# Shaping an antibody Fv against a GAF domain-containing protein

Target, a GAF domain-containing protein from a Verrucomicrobiota bacterium: MQPVRANFLPHPELARRRPLLQDYLAELSRAITPANFLSISGAHVSQILQDMFQHVGADEGSIWLLDNPKTHLIVAYNSGPDAETIVGFKQPLTRGIVSMVAATEQPVVENQVFKNAEHSPNLDRITHKTTYAMMVVPFYILEHLHGVVSCVQLTSITSEDGRPVLVGNEPLGFERSDLDSFRKGIGVISQLIDFRLFKQALGWV

Starting Fv: VH: EVQLVESGGGLVKPGGSLRLSCAASGYTYSTYSMHWVRQAPGKGLEWIGYIHREIELSHYNEKFKTRFTISVDKAKNSAYLQMNSLRAEDTAVYYCTRTGRNTAYLAYWGQGTLVTVSS VL: DIQMTQSPSSLSASVGDRVTITCRASEDIIGFLAWYQQKPGKVPKLLIYDADILQTGVPSRFSGTGSGTDYTLTISSLQPEDVATYFCQQRYSPSPTFGQGTKLEIK

The site centers on target residues A103 to P107, where a helix runs into a loop. Target K70, L93 and E143 to L145 face VH, while R176, L179 and R183 lie on a helix facing VL. Residues are numbered sequentially along each chain, without an antibody numbering scheme.

All structures and binding effects here are predicted by computer, and none is measured. Each step mutates the parent, meaning the best design so far.

## The heavy-chain loops and CDR-L1

Step 1 makes VH S33Y in CDR-H1, where the serine only grazes target E105. Set against the parent, the variant is predicted to be a far weaker binder. The tyrosine has no reliable placement, which suggests too little room for a ring beside this stretch of the target.

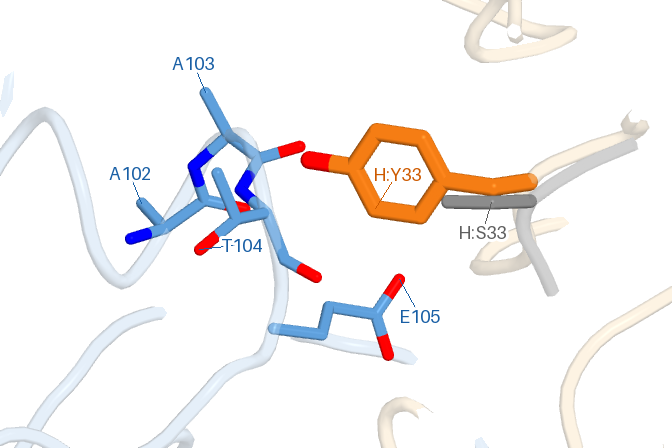
VH S33Y is laid onto the parent's pose near target A102 to E105, with the old side chain gray, the new one orange and the target blue. The close-ups each come from a single predicted structure, whose polar contacts are dashed; the text follows the consensus of the predictions, so the two can differ.

Step 2 combines VH S30T, VH N102L and VL D50N. VH S30 brushes target E143 and H144, VH N102 brushes target Y140 and R183, and VL D50 forms a salt bridge with that same arginine. Owing to these mutations, the modelled complex weakens, and its arrangement becomes uncertain. Removing the charge from VL D50 is a plausible cause, but the three effects cannot be separated.

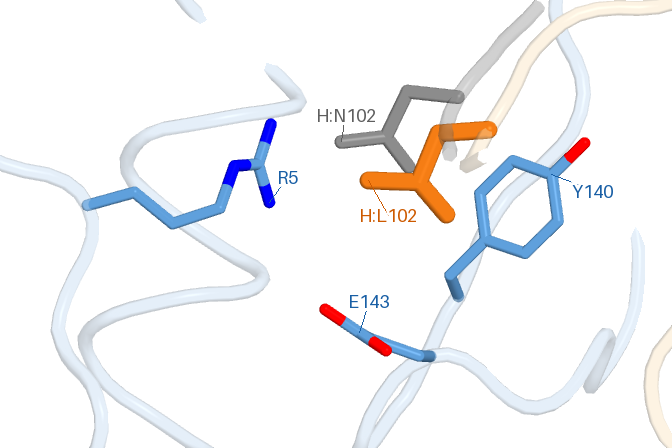
VH N102L is shown with target R5, Y140 and E143.

Step 3 makes VL F32Y in CDR-L1, where the phenylalanine rests against target Q106, P107 and L179. Under this mutation, predicted affinity drops sharply, and no dependable pose emerges. Tyrosine adds only a hydroxyl, so the ring may occupy a snug, largely nonpolar spot that cannot accommodate a polar tip.

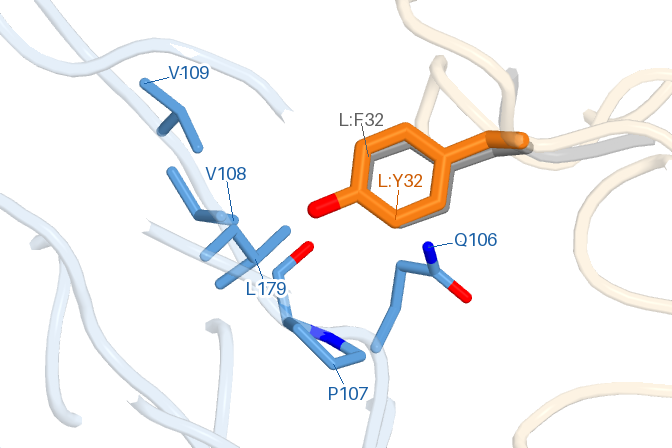
VL F32Y is shown with target Q106 to V109 and L179.

Step 4 makes VH N102D in CDR-H3, replacing the asparagine that lightly touches target Y140 and R183. The mutation is expected to lower affinity greatly, and the Fv's position is left in doubt. The parent's slight contacts do not explain this, and a nearby arginine is evidently no guarantee that an acid will fit.

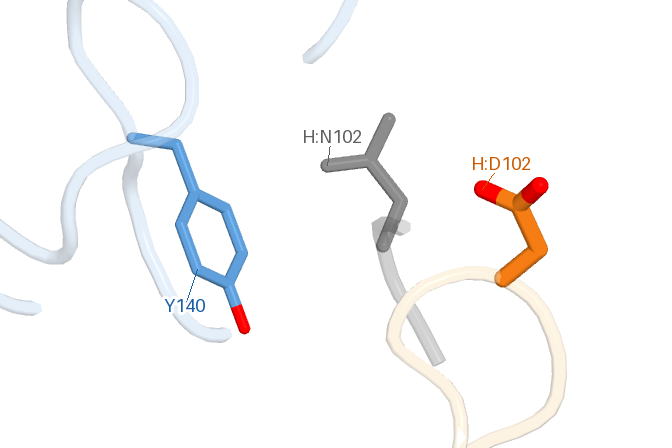
VH N102D is shown beside target Y140.

Step 5 makes VL F32N, taking the ring away from target Q106, P107 and L179. The complex is likely far looser than with the parent, and again cannot be placed reliably. Since both tyrosine and asparagine fare poorly, this position seems to need a nonpolar side chain of about phenylalanine's size.

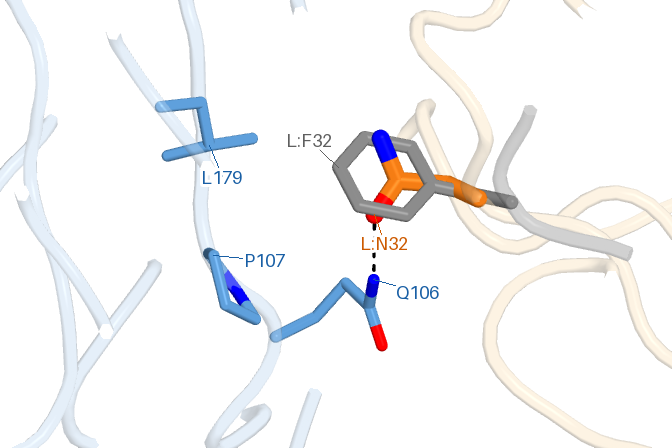
VL F32N is shown with target Q106, P107 and L179.

Step 6 combines VH S33K, VH E54Y and VL G31Y. VH S33 grazes target E105, VH E54 lies against target K70 and hydrogen-bonds to H144, and the VL G31 backbone bonds to target R176. The variant is predicted to bind far more weakly than the parent, with no trustworthy pose. All three side chains grow, so crowding is possible, as in step 1, but no single mutation can be blamed.

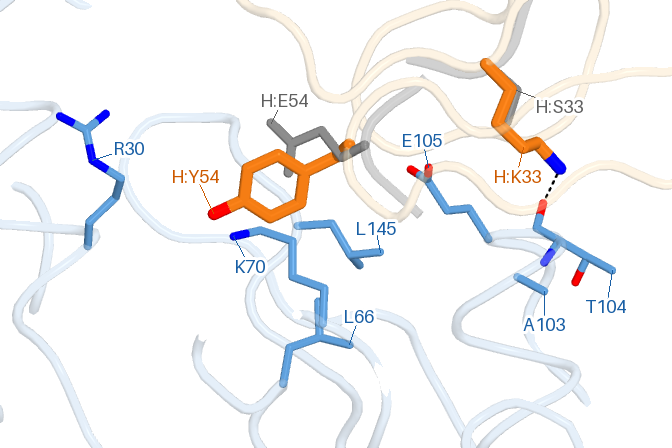
VH E54Y and S33K are shown with target L66, K70, A103 to E105 and L145.

## CDR-L3

Step 7 makes VL P94F, where the proline just reaches target M100. Owing to this mutation, the modelled complex strengthens greatly, and the variant becomes the parent. The phenylalanine settles against target M100, V101, T104, V108 and E118. Covering this mostly hydrophobic patch probably drives the gain. Elsewhere, VL I30 and F32 add packing on target R176 and V109, respectively, while VH T31 loses its hydrogen bond to the target L145 backbone.

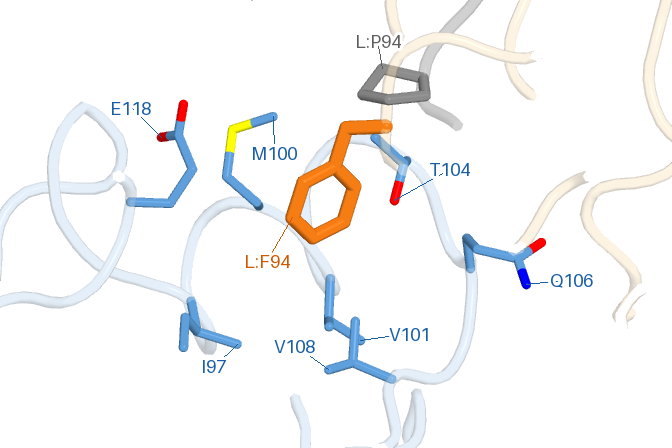
VL P94F is shown with target I97, M100, V101, T104, V108 and E118.

Step 8 makes VL P96L, replacing a proline that has no lasting contact with the target. Under this mutation, predicted affinity goes down, so the parent stays. The leucine also stays clear of the target, yet VH R101 loses its salt bridge to target E143 and VL F32 slips off target P107. The proline may support the shape of the binding loops indirectly.

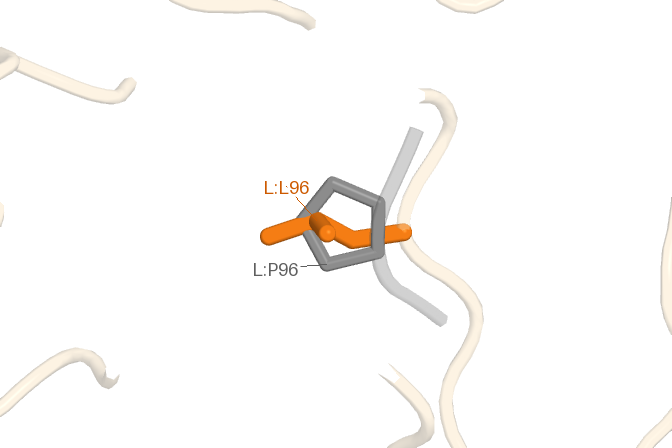
VL P96L is shown with no target residue close enough to draw.

## CDR-H2 and its neighbors

Step 9 makes VH I55L, where the isoleucine packs against target L93 and A102. The mutation is expected to leave affinity about the same, and it is not kept. Leucine holds on to target L93 and trades A102 for L66 and K70. Either aliphatic shape seems to serve this patch.

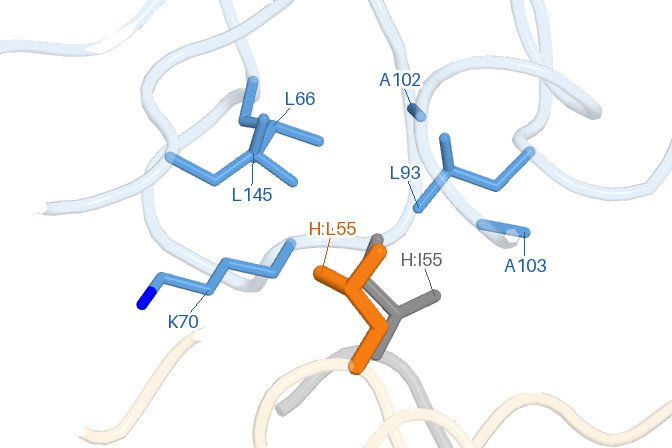
VH I55L is shown with target L66, K70, L93 and A102.

Step 10 combines VH Y32N, I55L and T99M. The tyrosine skims target E105, the isoleucine packs against target L93 and A102, and the threonine makes no steady contact. The complex is likely tighter than with the parent, and all three mutations carry forward.

VH N32 now bonds through its backbone to target E105, VH L55 touches target L66, K70, L93 and A102, and VH M99 reaches target Q106. VH S33 also gains a hydrogen bond to the target A103 backbone, though some packing on target Y140 and L145 is lost. Because I55L alone is neutral, the gain probably involves one or both of the other mutations.

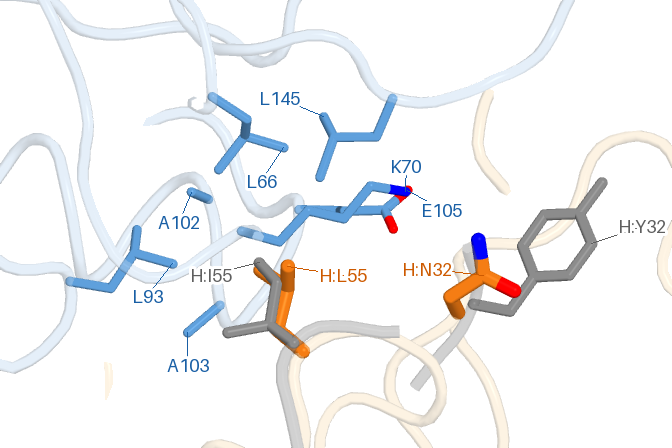
VH I55L and Y32N are shown with target L66, K70, L93, A102 and E105.

Step 11 makes VH E54R, where the glutamate now forms a salt bridge with target K70. The variant is predicted to be a weaker binder than the parent and is dropped. The arginine finds a hydrogen bond to the target L145 backbone, but places its positive charge close to K70. Trading attraction for repulsion probably outweighs the new bond.

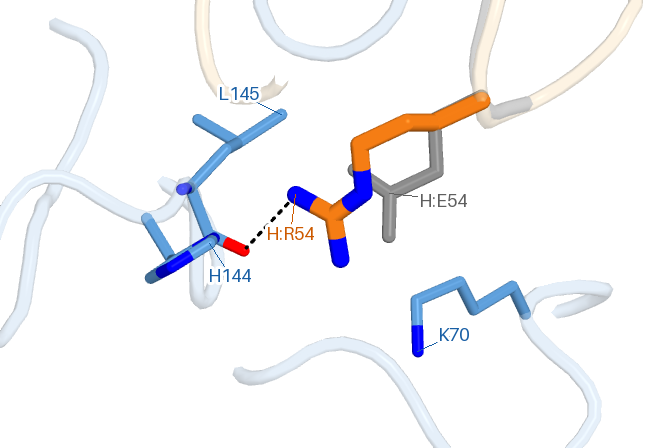
VH E54R is shown with target K70, H144 and L145.

Step 12 makes VH H52N, where the histidine lies against target A103 and E105 and hydrogen-bonds to the latter. With this mutation, the modelled complex holds about as well as before, and the parent stays. Asparagine gives up target E105 but remains against A103 and bonds to its backbone. One polar contact apparently stands in for another.

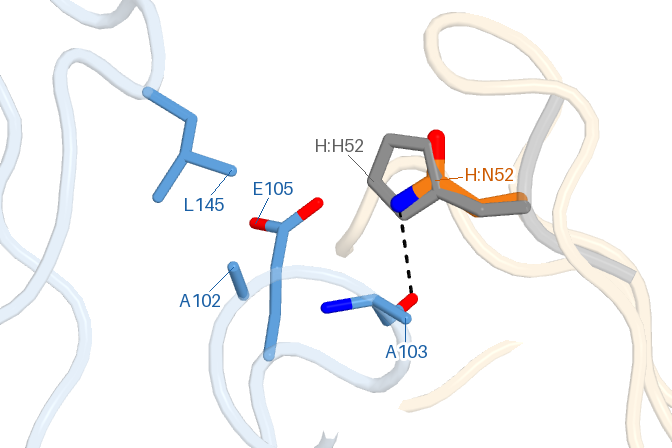
VH H52N is shown with target A102, A103, E105 and L145.

## Around target M100 to T104 and R176

Step 13 combines VH Y29Q, VH Y50Q and VL G31E. In the parent, VH Y29 packs against target R5, VH Y50 covers target A103 and T104, and VL G31 only brushes target R176. Under these mutations, predicted affinity goes up, and the variant becomes the parent.

VH Q29 has no stable contact, and VH Q50 keeps only target T104. VL E31 lies along target R176, which also gains a salt bridge from VL D50, while VL I30 and F32 add packing on target V109 and P107, respectively. A more acidic surface opposite the arginine may offset the lost VH contacts, but none of these mutations is tested alone.

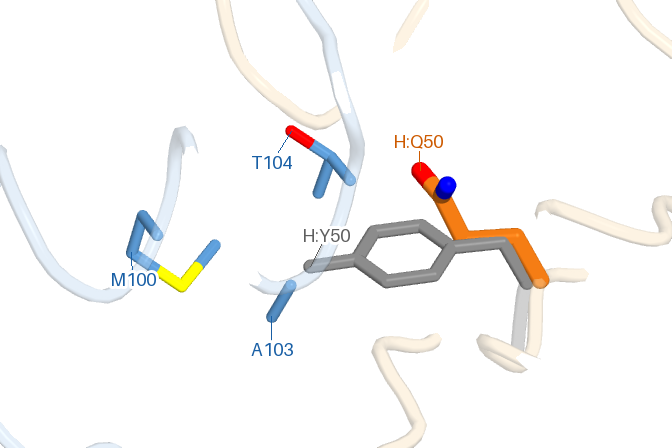
VH Y50Q is shown with target M100, A103 and T104.

Step 14 makes VL F94P, restoring proline where the ring covers target M100, V101 and V108. The mutation is expected to lower affinity, so the phenylalanine stays. Proline reaches only target M100, and VL Y92 loses its bond to the target V109 backbone. This reversal supports the idea that the ring's coverage matters, even in a changed background.

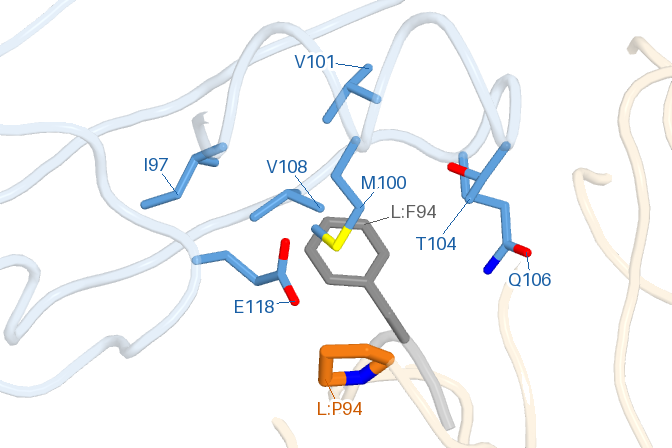
VL F94P is shown with target M100, V101, T104 and V108.

## What the target wants

The best design comes from step 13 and carries VH Y29Q, Y32N, Y50Q, I55L and T99M with VL G31E and P94F. It is predicted to bind far better than the starting Fv, with a confidently modelled interface.

Its sequence is: VH: EVQLVESGGGLVKPGGSLRLSCAASGYTQSTNSMHWVRQAPGKGLEWIGQIHRELELSHYNEKFKTRFTISVDKAKNSAYLQMNSLRAEDTAVYYCTRMGRNTAYLAYWGQGTLVTVSS VL: DIQMTQSPSSLSASVGDRVTITCRASEDIIEFLAWYQQKPGKVPKLLIYDADILQTGVPSRFSGTGSGTDYTLTISSLQPEDVATYFCQQRYSFSPTFGQGTKLEIK

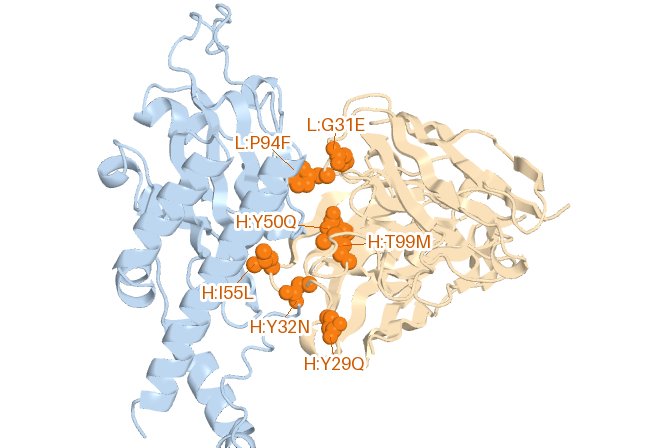
The final complex shows the target in pale blue, the Fv in pale orange and the side chains changed from the start as orange spheres.

The predictions favor phenylalanine at VL 94, over target M100, V101 and V108, and at VL 32, against target P107, V109 and L179. Leucine or isoleucine suits VH 55 beside target L93. Around target A103 to E105, they favor a small residue at VH 33 and accept either histidine or asparagine as a hydrogen-bonding partner at VH 52.

Acidic side chains appear to suit the target's basic residues, with VH E54 near K70 and VL D50 and E31 near R176, although the VL evidence comes from combined mutations. D50 also pairs with target R183, and VH R101 and VL R91 to S93 add hydrogen bonds involving backbone atoms.

The predictions argue against bulk at VH 33, polar replacements at VL 32, a positive charge at VH 54 and aspartate at VH 102. They also favor keeping VL P96, even though it makes no steady contact with the target.